The target is an MmcQ/YjbR family DNA-binding protein from Alphaproteobacteria: MATLDDLRRLSLALPGAHEVTYKGAPWFNVGRKTFALVWNDRAVLKLDRAHQDLLFEIRPDVFQPCKVATVHWSYVDLAALEDAELETLVREAWTQIVPKKVSRAAG

The starting design is a 69-residue minibinder: SDDELIQYLRLEFAGFQDLWDEARTPEGKRAARRRFDEALRSIRPRISPASEPDFAEVRREYREYLREQ

Co-folded model of the target and the binder:
Amino acid sequence: MATLDDLRRLSLALPGAHEVTYKGAPWFNVGRKTFALVWNDRAVLKLDRAHQDLLFEIRPDVFQPCKVATVHWSYVDLAALEDAELETLVREAWTQIVPKKVSRAAG
Amino acid sequence: SDDELIQYLRLEFAGFQDLWDEARTPEGKRAARRRFDEALRSIRPRISPASEPDFAEVRREYREYLREQ
């Protein structure tokens, strides 16, 4: 259902978001901080820690731990998600890295 | 490959930012810096001259991040 183009569109719609490409892979940032990226052709989101740990347990076919370097984020199977579901998750990821005042204003 | 090493270093930098921002003590912040300094030291000799600009850019961003804190 959802695609990389959907991830890009939904990420770039969020306040302050911009795309940076590192060696052919898109990363989506606000300032210097990243909330979504592609690693080894798989989508990765920086989700709320408690929420992603639950998702790893209850939807392990869609969400798997991405433990690369010092990050512990979530691989996400985009094709298993509807657009609205992805939008909610991308917004959650964005809230992890922006100041709390900014995230509340972007309702 | 060099591309993979640079991308890995980029992820190390993202993780450094989290550790640095979440640290509650000066010692925690120093530990975050030591970890990323080690990543720089470990990766530097494994890349070719062609990827030196990419490596230098990550190092520059790291230094700028620290100055802004």
């Amino acid at each position: 259902m959802a695609t990389l183009d959907d991830l890009r569109r939904l990420s770039l719609a969020l306040p302050g978001a911009h795309e940076v490409t590192y060696k052919g892979a898109p990363w989506f940032n606000v300032g210097r901080k990243t909330f979504a990226l592609v690693w080894n052709d798989r989508a990765v989101l920086k989700l709320d820690r408690a929420h992603q740990d639950l998702l790893f347990e209850i939807r392990p076919d869609v969400f798997q731990p991405c433990k690369v370097a010092t990050v512990h984020w979530s691989y996400v199977d985009l094709a298993a998600l509807e657009d609205a579901e992805l939008e909610t998750l991308v917004r959650e990821a964005w809230t992890q890295i922006v100041p709390k005042k900014v995230s509340r204003a972007a309702g | 490959s060099d591309d993979e090493l640079i991308q890995y270093l980029r992820l190390e930098f993202a993780g450094f930012q989290d550790l640095w921002d979440e640290a509650r003590t000066p010692e925690g912040k120093r530990a975050a810096r030591r970890r990323f300094d080690e990543a720089l030291r470990s990766i530097r000799p494994r890349i070719s001259p062609a990827s030196e600009p990419d490596f230098a850019e990550v190092r520059r961003e790291y230094r700028e991040y620290l100055r802004e804190q």

The site is built largely from target strands, which present the aromatic side chains of Tyr22, Trp27, Trp39 and Trp73 alongside Val68 and Val71. The target's Lys23, Arg32, Lys33 and Lys46 add positive charge, and a loop contributes Ala69 and Thr70. The binder lays its first helix across this surface, while acidic residues on its third helix reach target Lys23 and Arg32. Every structure and effect described here comes from computation, not measurement.

What happens with aspartate in place of Glu4, on the binder's first helix?

Result: Predicted affinity is essentially unchanged. Either acidic side chain only grazes target Trp39, so there seems little to lose or gain by shortening it. The starting design is kept.

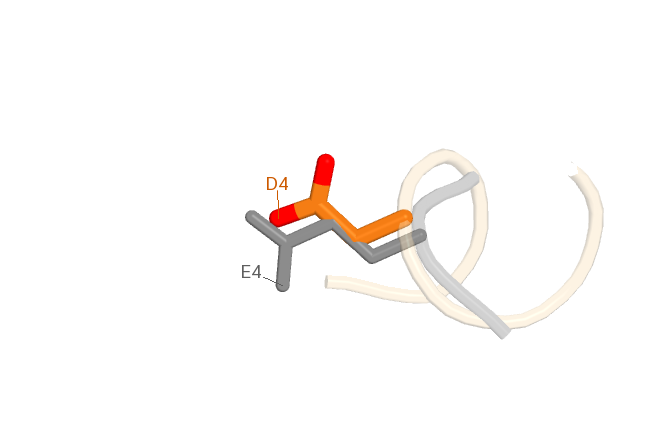
Aspartate (orange) in place of binder Glu4 (gray), with no target residue, blue in other close-ups, near enough to be drawn. Dashes in these pictures mark polar contacts in a single prediction; some don't hold up in repeat predictions, and the text doesn't count them.

What about tyrosine in place of Asp54, on the binder's third helix?

Result: The mutant performs about as well as the start in silico and is not kept. A salt bridge to target Lys23 gives way to packing against the same lysine, which may be a roughly even trade.

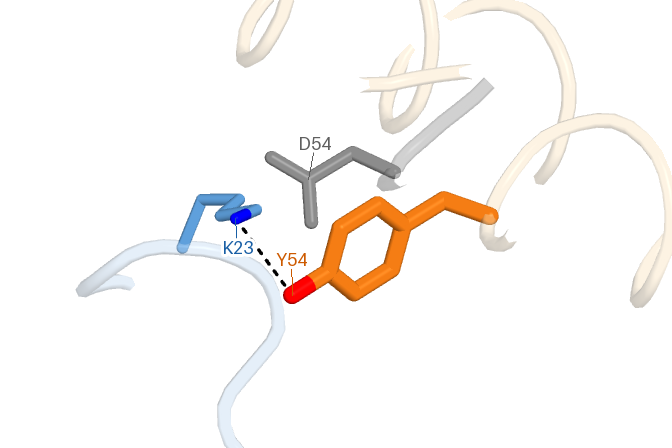
Tyrosine in place of binder Asp54, with target Lys23.

How does the binder respond to leucine in place of Ala14, on its first helix?

Result: Predicted affinity rises, and this becomes the best design so far. Alanine rests against target Trp73 alone, whereas leucine also reaches Trp27 and Thr34. The larger hydrophobic side chain probably fills space beside the aromatic rings. Elsewhere, binder Gln17 loses its hydrogen bond to the backbone of target Arg32, while binder Glu68 gains packing against that arginine.

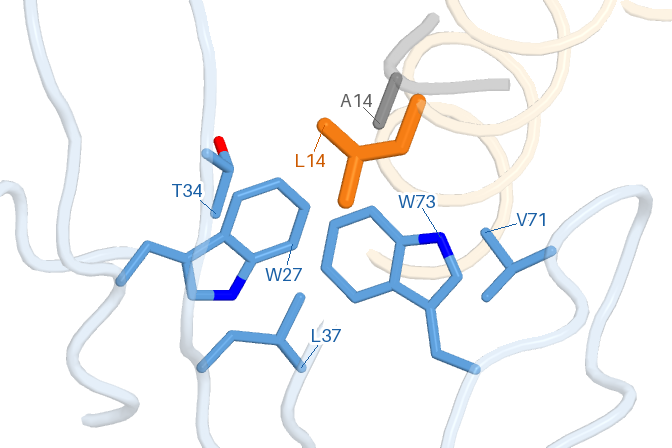
Leucine in place of binder Ala14, with target Trp27, Thr34, Leu37, Val71 and Trp73.

What follows from isoleucine in place of Asp18, a turn further along the same helix?

Result: Predicted affinity falls sharply, so aspartate stays. In the best design so far, it forms a salt bridge with target Lys46 and a hydrogen bond with target Trp73. Isoleucine can make neither, and meets target Trp39 instead as the binder shifts position. Binder Tyr8 also leaves target Val68 and Ala69, suggesting that the aspartate holds the helix in register.

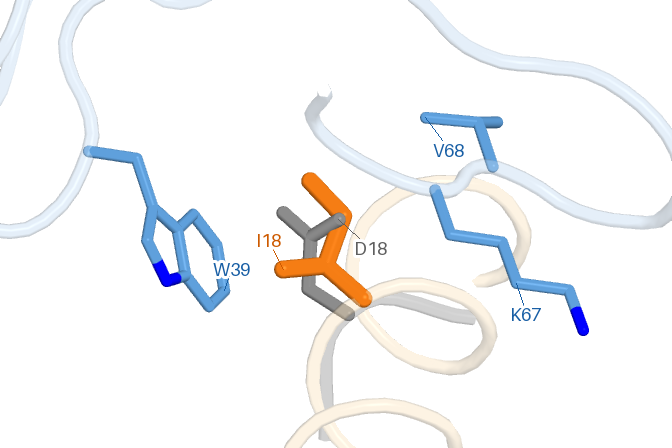
Isoleucine in place of binder Asp18, with the earlier binder overlaid on the new pose and target Trp39, Lys67 and Val68 shown.

Does alanine in place of Gly15, also on the first helix, change the binder's prospects?

Result: The mutant is expected to be a weaker binder and is dropped. Glycine lightly brushes target Thr70 and Val71, and alanine brushes only Thr70. Although new hydrogen bonds appear elsewhere, binder Tyr8 and Glu12 lose their packing against target Ala69, as does binder Leu11 against target Val71. Alanine usually favors helices, but here its methyl group may nudge the helix off the loop.

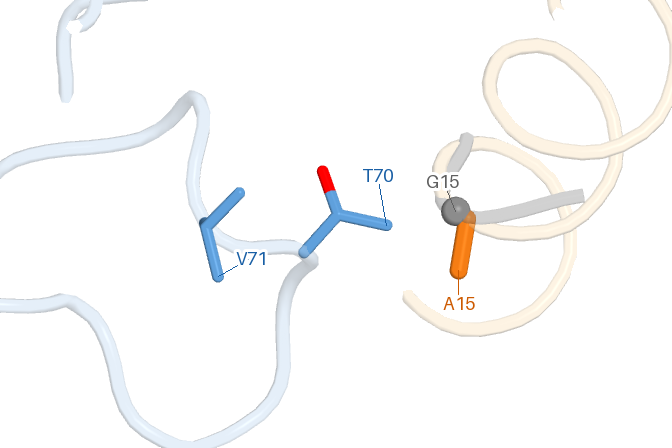
Alanine in place of binder Gly15, with target Thr70 and Val71.

What is the effect of leucine in place of Asp3, near the binder's amino terminus?

Result: The substitution is expected to reduce affinity and is not adopted. Leucine still lies against target Lys23 but cannot form the aspartate's salt bridge, so the charge appears to matter here.

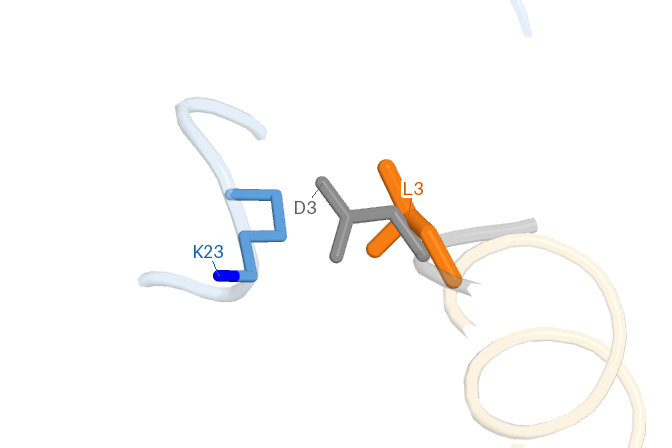
Leucine in place of binder Asp3, with target Lys23.

How does tryptophan in place of Phe16 fare on the binder's first helix?

Result: Predicted affinity holds about level, and phenylalanine remains. A glancing contact with target Thr70 becomes a backbone hydrogen bond, which needs no particular side chain. Other contacts come and go, including the loss of the hydrogen bond from binder Asp18 to target Trp73, and the changes may cancel.

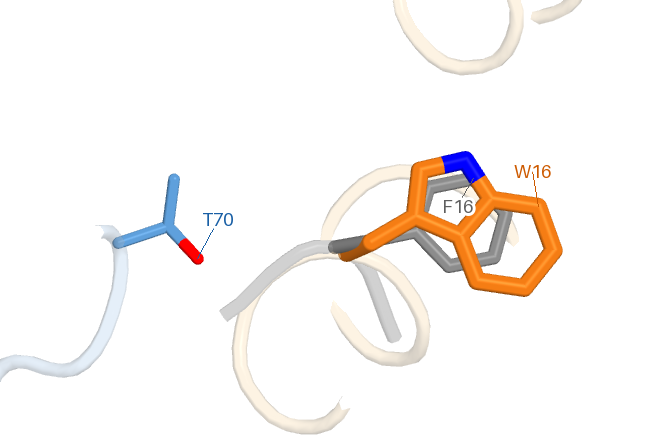
Tryptophan in place of binder Phe16, with target Thr70.

What happens with tyrosine in place of Glu22, toward the end of that binder helix?

Result: The mutant underperforms by a wide margin in silico and is set aside. In the best design so far, the glutamate pairs with target Arg49, whereas tyrosine merely skims target Gln96. Distant contacts also disappear, including the hydrogen bond from binder Gln7 to the backbone of target Tyr22. The salt bridge may therefore help seat the whole helix.

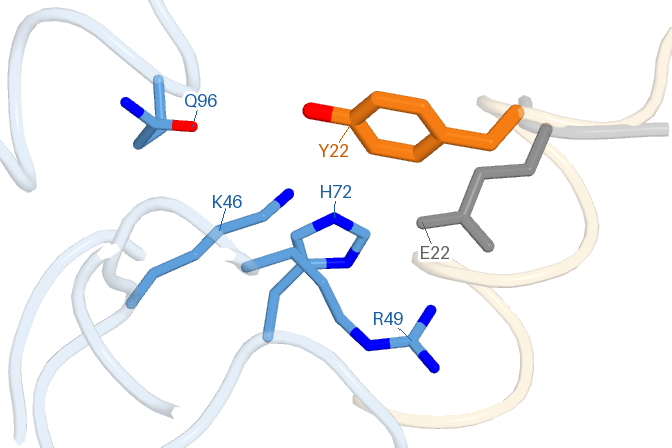
Tyrosine in place of binder Glu22, with target Lys46, Arg49, His72 and Gln96.

What about methionine in place of Leu11, in the middle of the binder's first helix?

Result: Predicted affinity increases, and methionine is carried forward with Leu14. Both the old and new side chains nestle among target Trp27, Leu37, Trp39, Val68 and Val71, and binder Glu12 loses its hydrogen bonding to target Thr70. The contacts do not explain the gain, though a flexible, unbranched chain might fit this hydrophobic patch more comfortably.

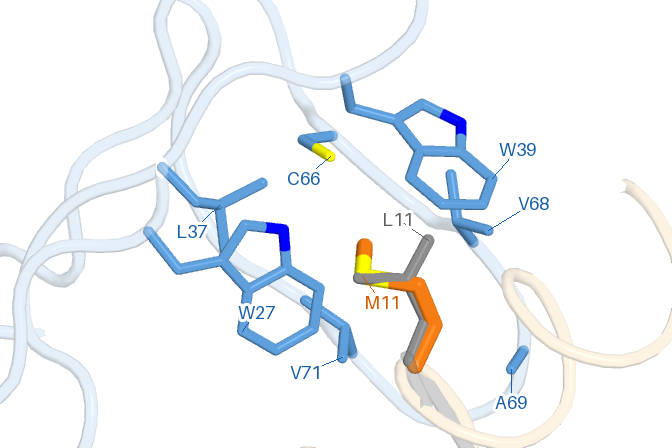
Methionine in place of binder Leu11, with target residues including Trp27, Leu37, Trp39, Val68 and Val71.

How does the binder fare with tyrosine in place of Gly15?

Result: It is expected to be a much weaker binder, so glycine is retained. Tyrosine presses against target Thr70, which glycine only brushes, but binder Tyr8 loses target Val68, binder Met11 loses target Leu37, and binder Asp18 no longer hydrogen-bonds to target Trp73. The ring probably acts as a wedge.

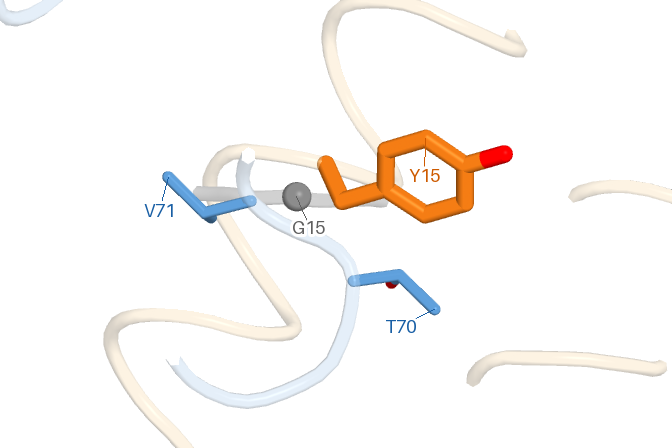
Tyrosine in place of binder Gly15, with target Thr70 and Val71.

What comes of tryptophan in place of Asp21, on the binder's first helix?

Result: Predicted affinity decreases, and the substitution is discarded. The salt bridge to target Lys33 is gone, and the indole finds no lasting partner to compensate. Binder Tyr65 also stops packing against that lysine.

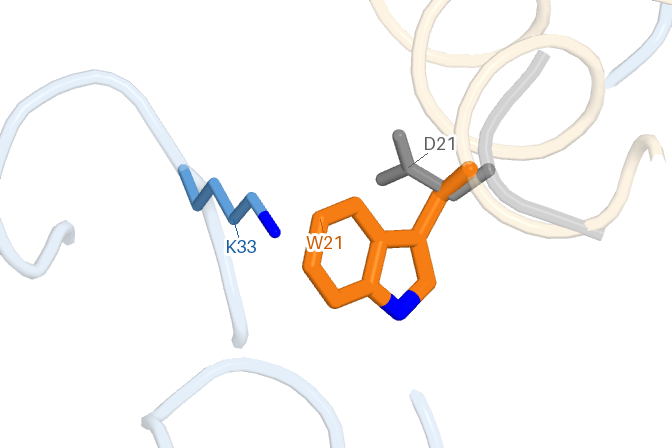
Tryptophan in place of binder Asp21, with target Lys33.

Does leucine in place of Glu64, on the binder's third helix, make a difference?

Result: Affinity is expected to stay much the same, and glutamate is kept. Leucine gives up the salt bridge to target Arg32 but still lies against it. Binder Glu68 also pairs with this arginine, which may make the lost charge dispensable.

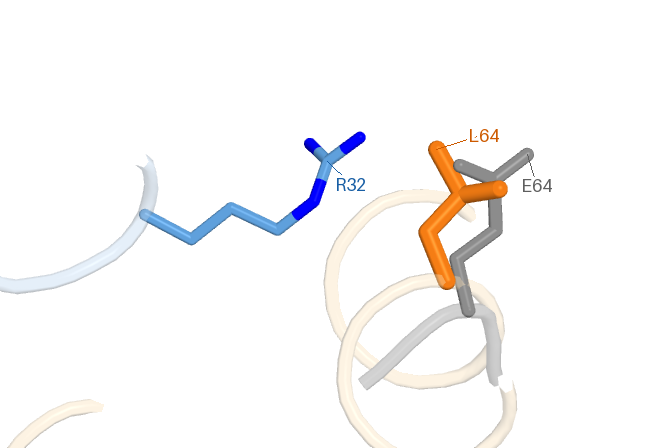
Leucine in place of binder Glu64, with target Arg32.

What does tryptophan in place of Asp54 do for the binder?

Result: Predicted affinity hardly moves, so the best design so far stands. Like tyrosine before it, tryptophan exchanges the salt bridge for packing against target Lys23, while binder Met11 slips away from target Leu37. An aromatic ring along the lysine seems about as useful as an acid here.

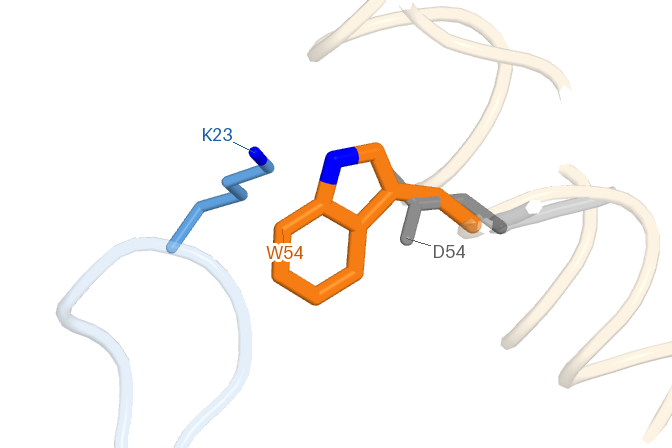
Tryptophan in place of binder Asp54, with target Lys23.

What happens with methionine in place of Gln7, on the binder's first helix?

Result: The mutant outperforms the best design so far in silico, and Met7 joins Met11 and Leu14. Glutamine hydrogen-bonds to the backbone of target Tyr22 and rests against Tyr22, Lys23 and Trp39. Methionine forfeits the bond, keeps the packing and extends it to target Trp27, although binder Met11 loses target Leu37. In such aromatic surroundings, added nonpolar contact plausibly outweighs the hydrogen bond.

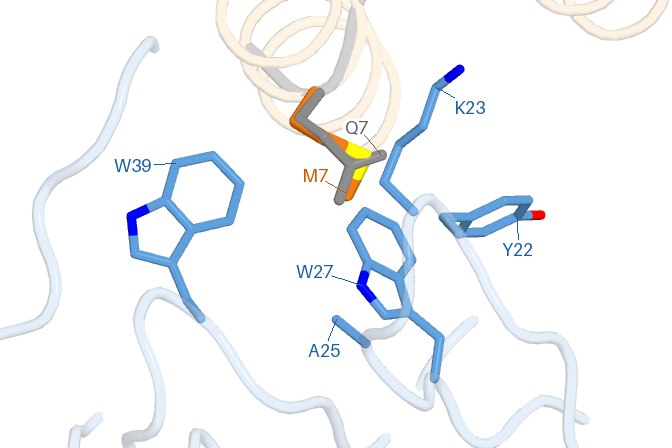
Methionine in place of binder Gln7, with target Tyr22, Lys23, Ala25, Trp27 and Trp39.

How about threonine in place of Glu68, near the binder's carboxyl terminus?

Result: There is no clear change in predicted affinity, and the mutant is not kept. Glutamate lies along target Arg32 and forms a salt bridge with it, while the short, neutral threonine scarcely reaches it. Binder Glu64 may be partner enough for the arginine.

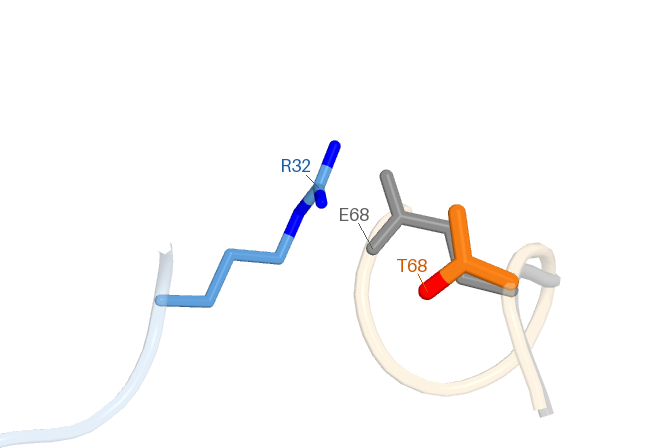
Threonine in place of binder Glu68, with target Arg32.

What is the effect on the binder of lysine in place of Gly15?

Result: Predicted affinity falls steeply, and glycine stays. Lysine makes fuller contact with target Thr70 and Val71, but binder Met7 loses target Lys23, binder Leu14 loses target Thr34, and binder Asp18 loses its hydrogen bond to target Trp73. Small, aromatic and charged replacements all fare worse here, which points to a lack of room.

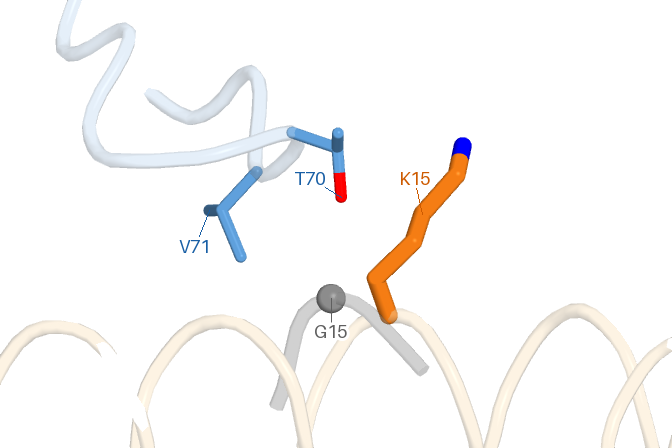
Lysine in place of binder Gly15, with target Thr70 and Val71.

How does the binder respond to aspartate in place of Glu68?

Result: The two versions are about even in silico, so glutamate remains. The shorter acid keeps the salt bridge to target Arg32, though neither it nor binder Glu64 now packs against that residue. As with threonine, the details of this contact seem to matter little.

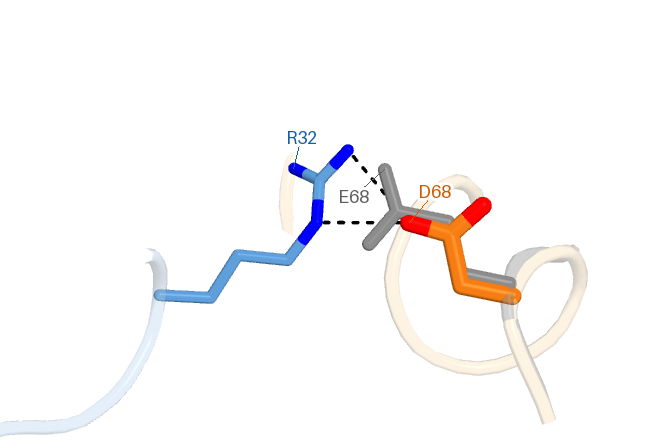
Aspartate in place of binder Glu68, with target Arg32.

What follows from tyrosine in place of Leu14, on the binder's first helix?

Result: The substitution is expected to reduce affinity greatly, and leucine is retained. Tyrosine contacts target Trp27, Thr34 and Trp73 just as leucine does, but further along the helix binder Asp18 loses its hydrogen bond to target Trp73, binder Leu19 leaves target Thr70, and the salt bridge from binder Glu22 to target Arg49 breaks. A space that suits leucine better than alanine may be too tight for a rigid ring.

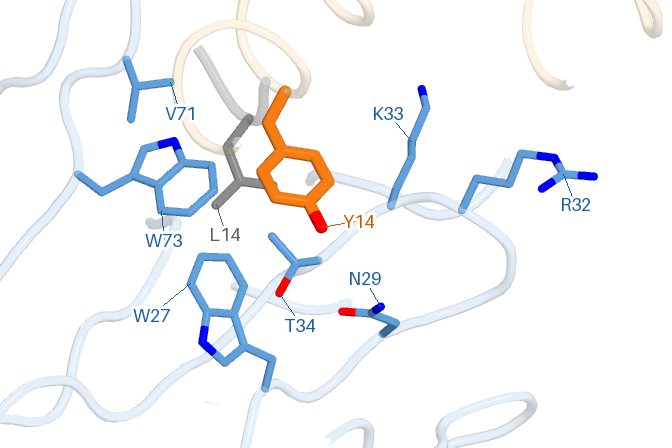
Tyrosine in place of binder Leu14, with target residues including Trp27, Thr34, Val71 and Trp73.

The best design overall has methionine in place of Gln7, methionine in place of Leu11 and leucine in place of Ala14, and is expected to be a far stronger binder than the start, with a confidently predicted interface: SDDELIMYLRMEFLGFQDLWDEARTPEGKRAARRRFDEALRSIRPRISPASEPDFAEVRREYREYLREQ

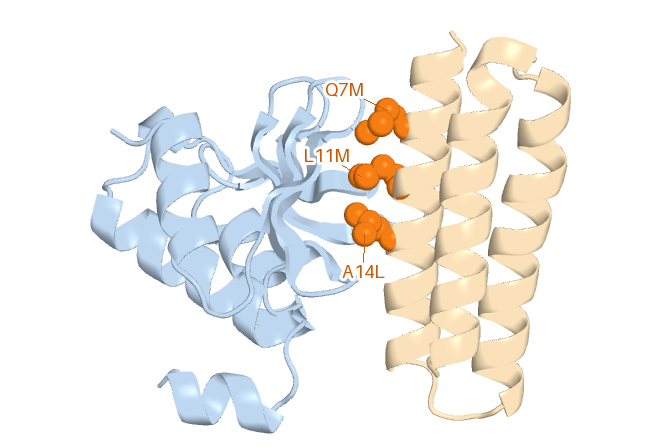
The final complex, with the target in pale blue, the binder in pale orange and the side chains that differ from the start as orange spheres.

For this target, the predictions favor a helix that brings medium-sized hydrophobic side chains to the aromatic patch around target Trp27, Trp39 and Trp73. Methionine is preferred at binder positions 7 and 11, and leucine at 14, where alanine seems too small and tyrosine too bulky. Position 15, facing target Thr70 and Val71, is best left as glycine.

Around this core, the predictions favor acids matched to the target's positive charges: binder Asp3 with target Lys23, binder Asp18 with target Lys46, binder Asp21 with target Lys33, and binder Glu22 with target Arg49. Trading these for hydrophobic or aromatic residues is best avoided, above all at 18 and 22. The binder's third helix is more forgiving, with positions 54, 64 and 68 each accepting a neutral side chain, one at a time, at little change in predicted affinity.